# A minibinder at a tryptophan and methionine site on a ParB/Srx family protein

A tryptophan, with its broad aromatic face, sits beside a methionine on a short helix of the target, a bacterial ParB/Srx family N-terminal domain-containing protein. A helical minibinder of 69 residues is modelled against this pair. The structures and binding effects described here may be plausible, but all are computed and none is measured.

Target: KTFMILPWAGCSLNPKDIHFMQSSIKNQTGAHTVLDNAKALSNGSLKPSDLPAIKVWKDPSGKIWTLDHRRLAAFKIAGLNEVPVQWATPKEIAGQMWKMTTKTNGESIILKLGDGIKQIIGG

Starting binder: EEERELVETIKRSIRRFFEQMRRELSEAERRLRALIEQFRPVLSPEDFEEVKRVYRRERREHLERLASQ

Structure prediction before any mutation:
């Protein structure tokens, strides 16, 4: 097995310092739910390094925001203190900035579980 | 050329933001404005002014839509 050391291999942040741009996300959008991933992260069957690094960006006040809300939600639920991150490019930020809908200064996000059931993540 | 692509991406996101917005403009709009300002150093003054023109137009049209309801 061969690997290349990437420039971002050591870049990590505490999920408590990262904020949600969106006000809500769905628990299920594909094969894996936010809650399933959070449970796997909590019990160690999934490591943060097994997932693509979440992309983050910093505003002028120093506040850090993510483009990858579902993974951040799973990290926060799992109570992790350190996760791999990657700094977003201007183009990536531009393409996702329409999602800046938070009503809680990025402190929390609503996780939609289906059938009108919701859970608040973070705080 | 990469700058032109970035400008067009910003403009599309502004349009999408206001298209999906159905209610208040207060907090979310303020944050969008702040985010747009972060692009000032990576765009020419002319291109940044173009972005601001799109922003003002989309905001005006959004407010007009709300007033017609």
């Amino acid at each position: 097995k061969t690997f290349m050391i990437l420039p971002w291999a050591g870049c990590s942040l505490n999920p408590k310092d990262i904020h949600f741009m969106q006000s809500s996300i769905k628990n299920q959008t594909g094969a894996h739910t936010v809650l399933d991933n959070a449970k796997a992260l909590s019990n160690g069957s999934l490591k943060p390094s097994d997932l693509p690094a979440i992309k983050v960006w910093k505003d002028p006040s120093g506040k850090i925001w993510t483009l990858d809300h579902r993974r951040l939600a799973a990290f926060k639920i799992a109570g992790l203190n350190e996760v791999p991150v990657q700094w977003a490019t201007p183009k990536e930020i531009a393409g996702q900035m329409w999602k800046m809908t938070t009503k809680t200064n990025g402190e929390s996000i609503i996780l939609k579980l289906g059938d009108g059931i919701k859970q608040i993540i973070g705080g | 050329e990469e700058e032109r692509e970035l400008v067009e991406t910003i403009k599309r996101s502004i349009r999408r933001f206001f298209e999906q917005m159905r209610r208040e403009l207060s907090e979310a709009e303020r944050r969008l404005r702040a985010l747009i300002e972060q692009f000032r150093p990576v765009l020419s003054p002319e291109d940044f002014e173009e972005v601001k023109r799109v922003y003002r137009r989309e905001r005006r049209e959004h407010l007009e839509r709300l007033a017609s309801q």

The binder's first helix runs along target K91, A94, M97 and W98. Its second also meets M97 and reaches target W57, P60 and M100. Each candidate carries mutations in the binder and is compared with the baseline, the best design so far. Mutations are carried forward only when the candidate improves on it.

## I10M/S13N

In the first helix, I10 rests on target M97, while S13 hydrogen-bonds to the backbone of target A94 and lies against M97 and W98. I10M/S13N yields a binder predicted to grip far less firmly than the baseline. No reliable bound arrangement emerges. Asparagine may be too large for the serine's place, but the two mutations cannot be separated here.

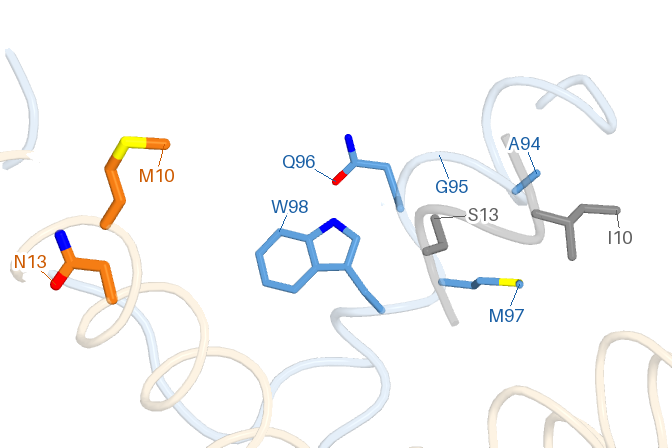
S13N and I10M are laid onto the baseline pose near target A94, M97 and W98, with old side chains gray, new ones orange and target residues blue. These views use one predicted model apiece and draw its polar contacts as dashes; the discussion ignores those that don't recur across predictions.

## L6M/S13N

S13N now comes with a mutation of L6, which touches target P90 and K91 from early in the first helix. This pair greatly hurts predicted binding, and the binder's placement is again uncertain. Suspicion falls on the shared asparagine, which may crowd the target backbone.

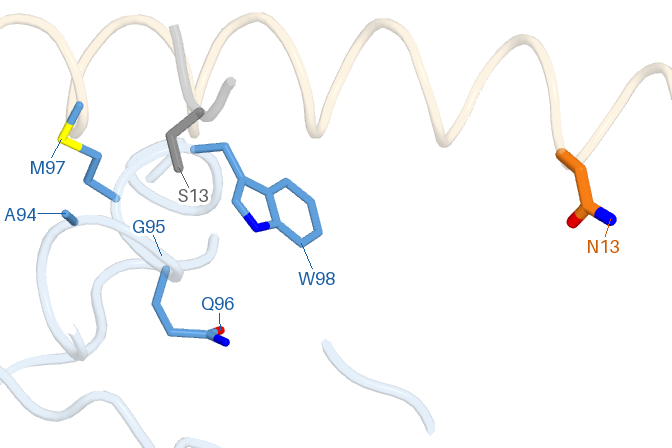
S13N is laid onto the baseline pose beside target A94 through W98.

## R16Y/L35K

R16 in the first helix lies on target W98, and L35 in the second contacts target W57 and M97. With R16Y/L35K, affinity is expected to fall sharply. The model gives no trustworthy contacts. Placing a charged lysine among nonpolar side chains is a plausible cost, though the tyrosine may contribute.

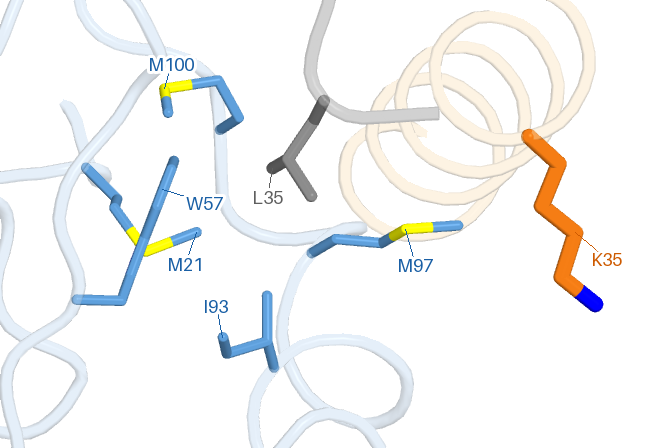
L35K is superimposed on the baseline pose among target W57, I93, M97 and M100.

## L25N/K52M

Neither L25, in the loop between the first two helices, nor K52, in the third helix, keeps a steady contact with the target. The prediction classes L25N/K52M as strongly affinity-enhancing, and it becomes the baseline.

N25 hydrogen-bonds to the backbone of target T101 and leans on K103, while binder L6 eases away from target P90 and K91. An amide suits a loop with exposed backbone groups, so N25 is the likelier contributor. M52 stays off the interface, although an indirect effect is possible.

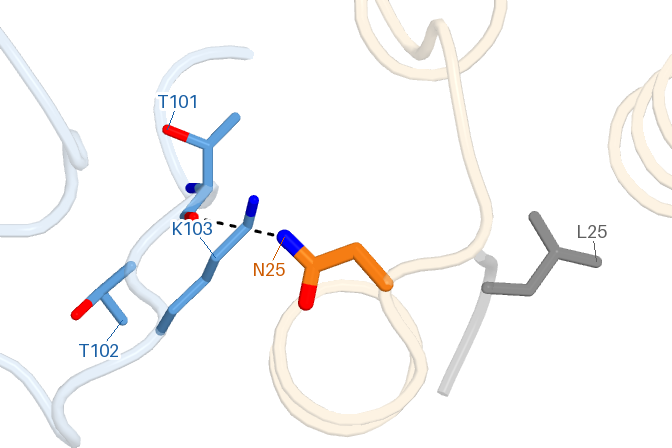
L25N is shown beside target T101, T102 and K103.

## F17L/F39Y

F17 in the first helix meets target W98, and F39 in the second covers target P90, I93, A94 and M97. The variant's computed affinity appears far lower than the baseline's, and no dependable complex forms. Leucine may cover the tryptophan less well, or the tyrosine hydroxyl may be unwelcome in a nonpolar patch.

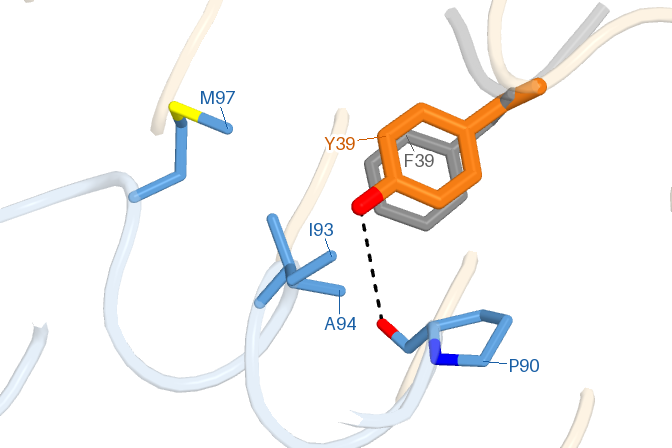
F39Y is shown with target P90, I93, A94 and M97.

## L6V/T9I

In the first helix, L6 now only grazes target P90, K91 and A94, and T9 sits on A94. L6V/T9I gives a binder predicted to hold about as firmly as the baseline, so it is set aside. Both new side chains touch target K91, and binder I9 and I10 contact A94. Extra nonpolar contact at this end seems to offer little.

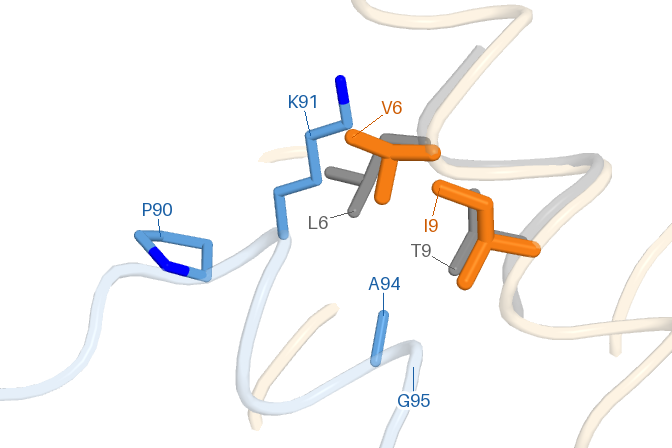
T9I and L6V are shown near target P90, K91 and A94.

## Q20E/Q38L

Consider the glutamines. Q20 in the first helix touches target W98 and bonds to its backbone, while Q38 in the second bonds to the backbone of target K58 and touches P60. Replacing them hurts predicted binding.

E20 still meets W98, and L38 contacts target F3, W57 and P60, but both hydrogen bonds disappear. Binder N25 and A28 also let go of the target loop around T101. The added nonpolar contact apparently does not repay these losses.

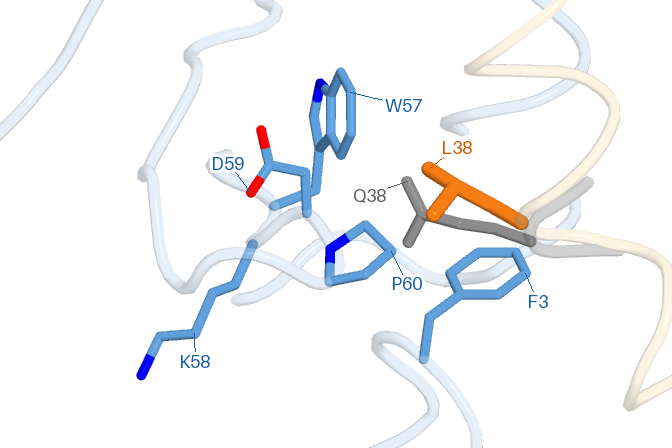
Q38L is shown with target F3, W57, K58 and P60.

## R31E/L32R

In the second helix, R31 lies against target W65 and M100 and hydrogen-bonds to N105, despite the like charge of target K63 nearby. L32 touches target M97. With R31E/L32R, modelled affinity drops steeply.

E31 makes no lasting contact, so the reversed charge gains no salt bridge. R32 keeps M97 and bonds to the M100 backbone, but binder Q20 and N25 lose their hydrogen bonds and S13 leaves target W98. The pair seems to unsettle the wider interface.

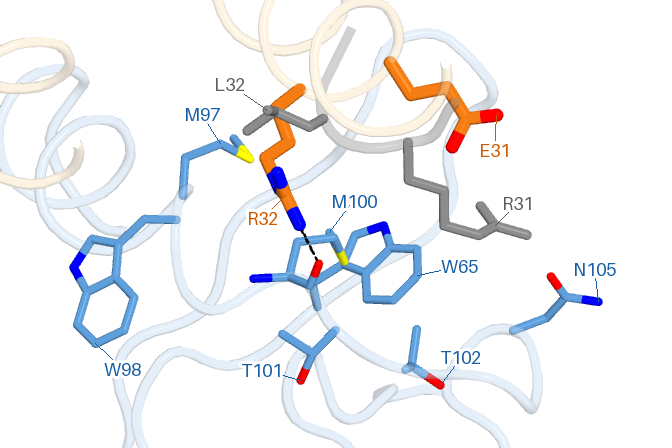
R31E and L32R are shown among target W65, M97, M100 and N105.

## M21F/L35Y

The binder's loop residue M21 brushes target T101, and L35 sits on target W57 and M97. This candidate is predicted to be strongly affinity-reducing. F21 remains marginal and Y35 adds target I93, yet binder N25 and A28 lose their hold around T101. The bulkier tyrosine may shift the second helix and draw the loop away.

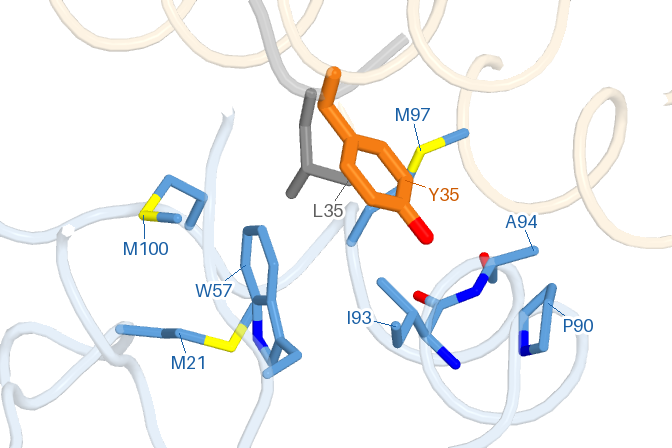
L35Y is shown among target W57, I93, M97 and M100.

## I10D/A28I

I10 contacts target M97, and A28, early in the second helix, contacts target T101. Predicted affinity for this variant is much lower than for the baseline, with no convincing placement. Aspartate would put a charge against methionine, and branched isoleucine may not fit beside the target loop. Either could account for the loss.

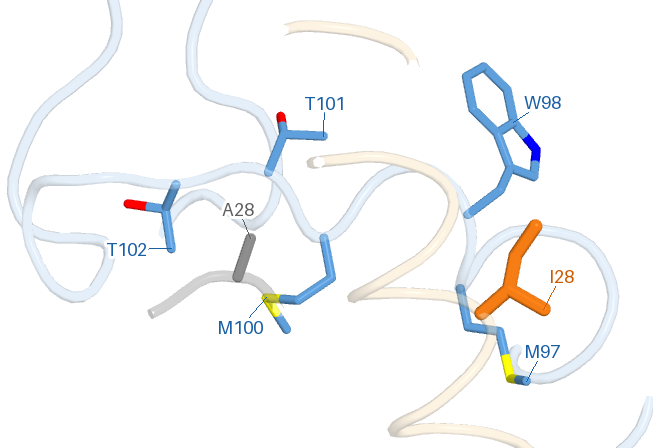
A28I is laid onto the baseline pose near target M100, T101 and T102.

## Q20K/L32F

Q20 touches target W98 and bonds to its backbone, while L32 rests on target M97. Q20K/L32F yields a modelled grip about as firm as that of the baseline, which stays.

K20 retains the contact without the bond, and F32 spans M97 and W98. Binder L6 regains target P90, but I10 leaves M97 and N25 releases the target loop. Gains and losses may cancel, which suggests that the N25 contacts can be compensated.

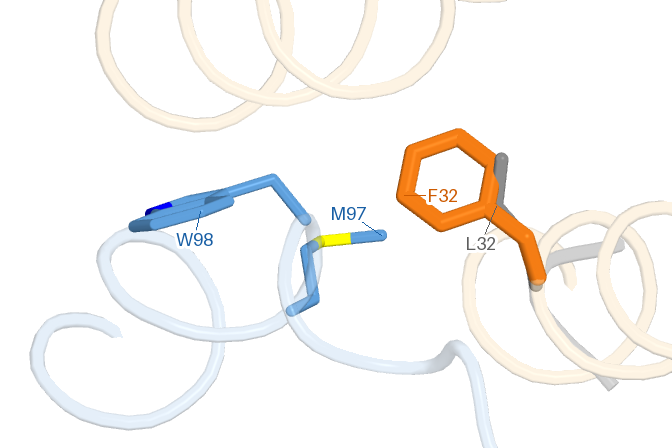
L32F is shown against target M97 and W98.

## I14Y/R31E

Take I14, which skims target M97 from the first helix, together with R31, the partner of target W65, M100 and N105. I14Y/R31E badly hurts predicted binding and leaves the complex unresolved. Both candidates with E31 have fared poorly, which implicates the glutamate without clearing the bulky tyrosine.

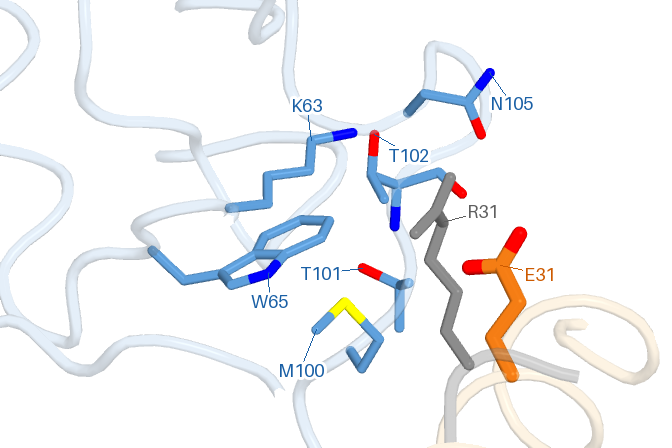
R31E is shown with target K63, W65, M100 and N105.

## Q20G/R31N

These mutations shorten Q20, which bonds to the backbone of target W98, and R31, which reaches target W65, M100 and N105. With both in place, affinity is expected to stay roughly level, and the baseline stands.

G20 has no steady contact, N31 keeps M100, and binder E27 settles against N105. Neither original side chain appears essential, so the loss of arginine alone is unlikely to explain the E31 results.

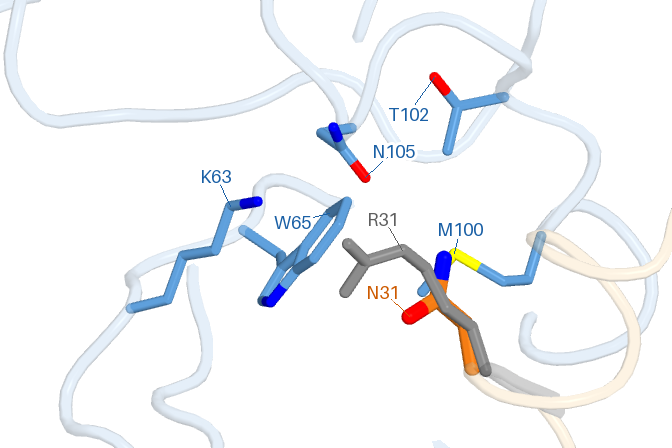
R31N is shown with target K63, W65, M100 and N105.

## I10W/N25Q

I10 lies on target M97, and N25 holds the target loop at T101 and K103. The computation places I10W/N25Q among the strongly affinity-reducing candidates, and its contacts cannot be read with confidence. Tryptophan may overfill the space beside M97, or the longer glutamine may misplace its amide.

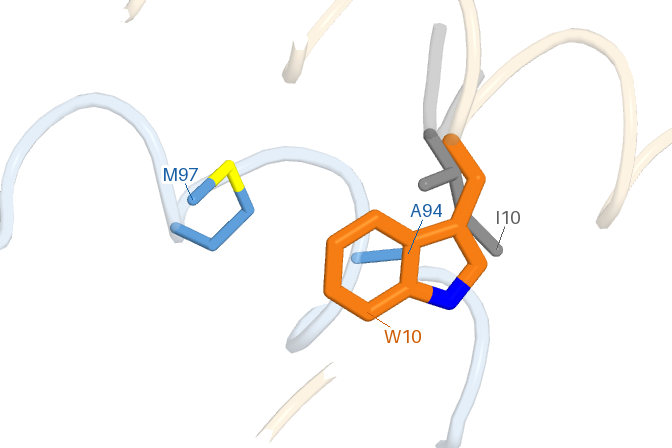
I10W is shown beside target A94 and M97.

## E27Q/F39I

At opposite ends of the second helix, E27 lightly touches target T102 and N105, and F39 covers target P90, I93, A94 and M97. The variant's predicted affinity falls far below the baseline's.

Q27 only brushes N105, and I39 keeps the patch except for M97. Binder L35 gains target M100, while N25 and A28 detach from the target loop. The phenyl ring may help seat the whole helix in a way isoleucine cannot.

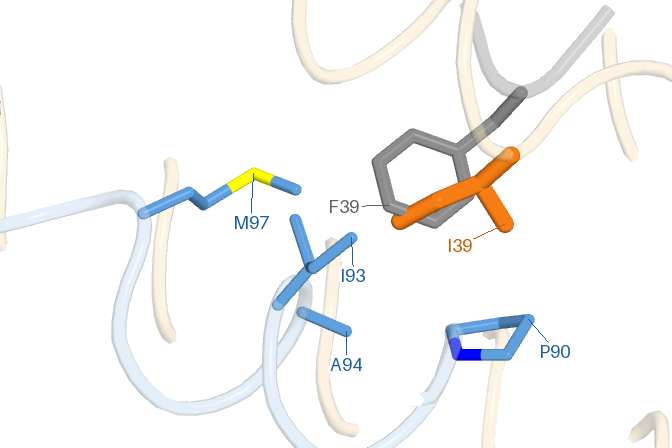
F39I is shown with target P90, I93, A94 and M97.

## I10M/A28G

I10 meets target M97, and A28 meets target T101. I10M/A28G yields a binder predicted to grip more firmly, and it becomes the baseline.

M10 stays on M97, while G28 just grazes target M100 and T102. Elsewhere, binder S13 gains a bond to the backbone of target G95, E27 contacts target T102 and L35 reaches target I93, though Q20 no longer rests on W98. Removing a methyl group may allow a closer approach that flexible methionine accommodates, but neither mutation is isolated. The tolerance of M10 here strengthens the case against S13N.

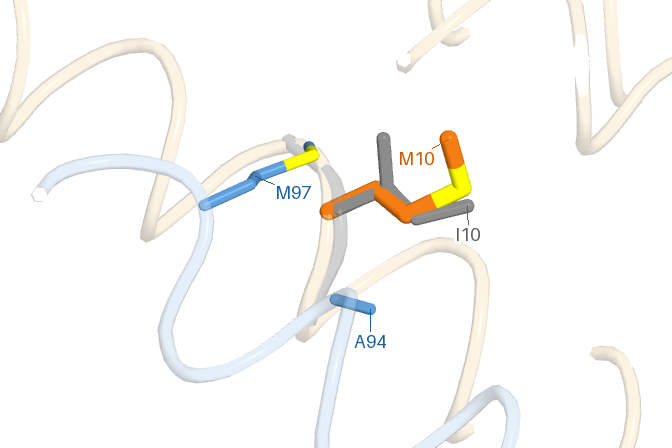
I10M is shown beside target A94 and M97.

## G28S/I36D

Turn to the second helix, where G28 skims target M100 and T102 and I36 lies against target M97. G28S/I36D severely hurts predicted binding, and no credible bound structure results. Aspartate probably disrupts the nonpolar enclosure of M97, and serine may add crowding near the target loop.

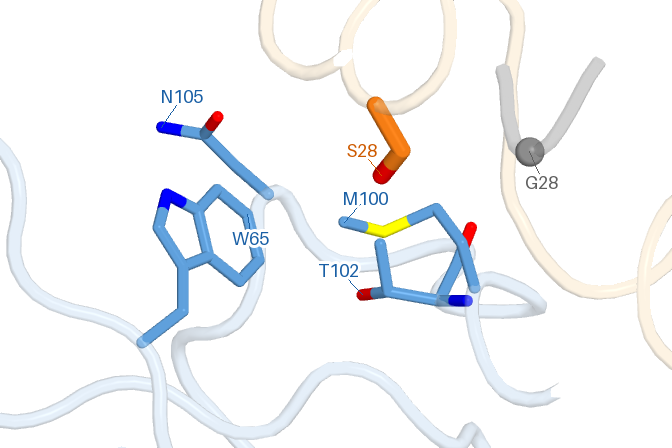
G28S is laid onto the baseline pose near target W65, M100, T102 and N105.

## S13D/R16E

S13 bonds to the backbone of target A94 and G95 and touches M97 and W98, while R16 lies along W98. When both become acidic, affinity is expected to plunge. The binder finds no reliable position. A likely reason is that charged aspartate cannot donate a hydrogen bond as serine does and is costly to bury.

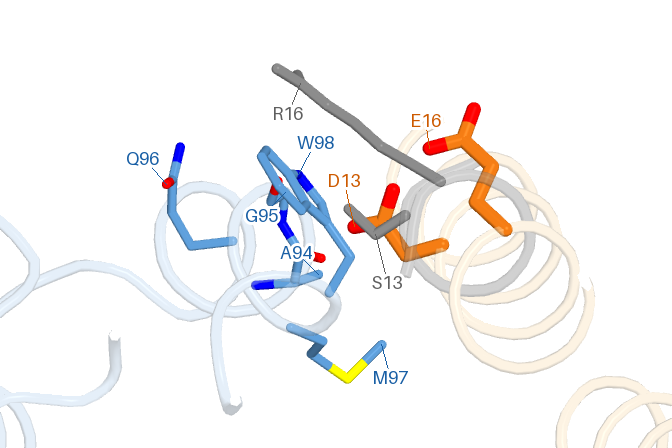
S13D and R16E are superimposed on the baseline pose beside target A94 through W98.

## R16E/L32M

R16 contacts target W98, and L32 contacts target M97. The prediction classes R16E/L32M as about affinity-neutral, leaving the baseline in place. Both new side chains keep those partners, presumably through their nonpolar portions, although binder I14 loses M97. Since E16 is tolerated here, D13 is the likelier cause of the preceding loss.

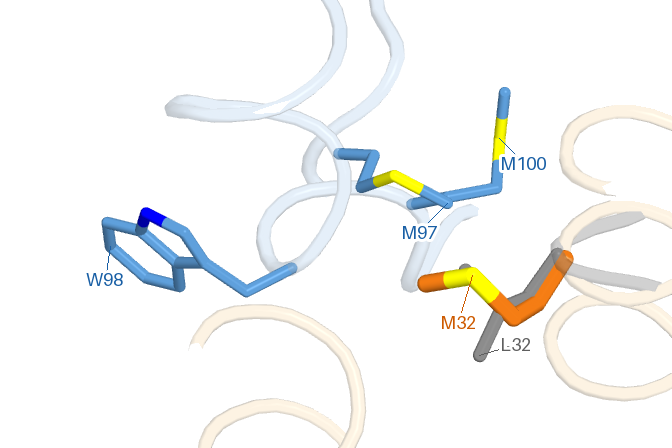
L32M is shown with target M97, W98 and M100.

## The resulting design

The best design carries I10M/L25N/A28G/K52M. Its interface is modelled with confidence, and its predicted binding is far better than that of the starting binder.

Final binder: EEERELVETMKRSIRRFFEQMRRENSEGERRLRALIEQFRPVLSPEDFEEVMRVYRRERREHLERLASQ

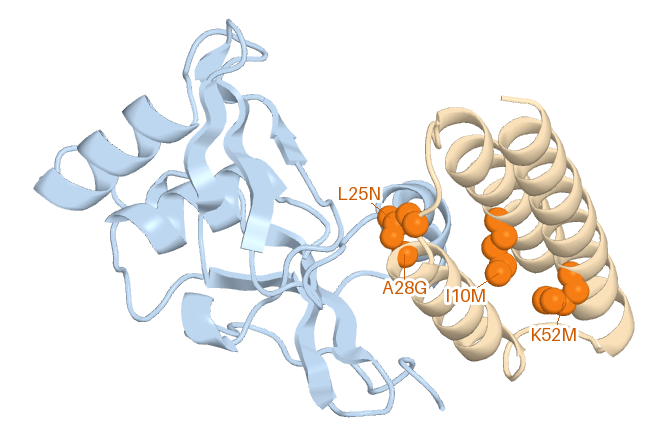
The whole final complex shows the target in pale blue and the binder in pale orange, with side chains that differ from the start as orange spheres.

## What this target asks of a binder

The predictions favor a nonpolar enclosure for target M97, supplied by binder positions 10, 14, 32, 35 and 36, with F17 on target W98 and F39 over target P90, I93 and A94. At position 13 they favor serine, small and able to bond to the backbone of the target helix. The best models also pair N25 with the backbone of target T101 and Q38 with that of target K58, and keep a very small residue at 28.

Binder positions 6, 9, 16 and 20 are more permissive, 31 accepts asparagine, and 32 accepts methionine or phenylalanine. The predictions disfavor charge around M97, asparagine or aspartate at 13, glutamate at 31, large aromatics at 10, 14 or 35, and tyrosine or isoleucine at 39. Because the mutations come in pairs, each of these single-position preferences remains an inference.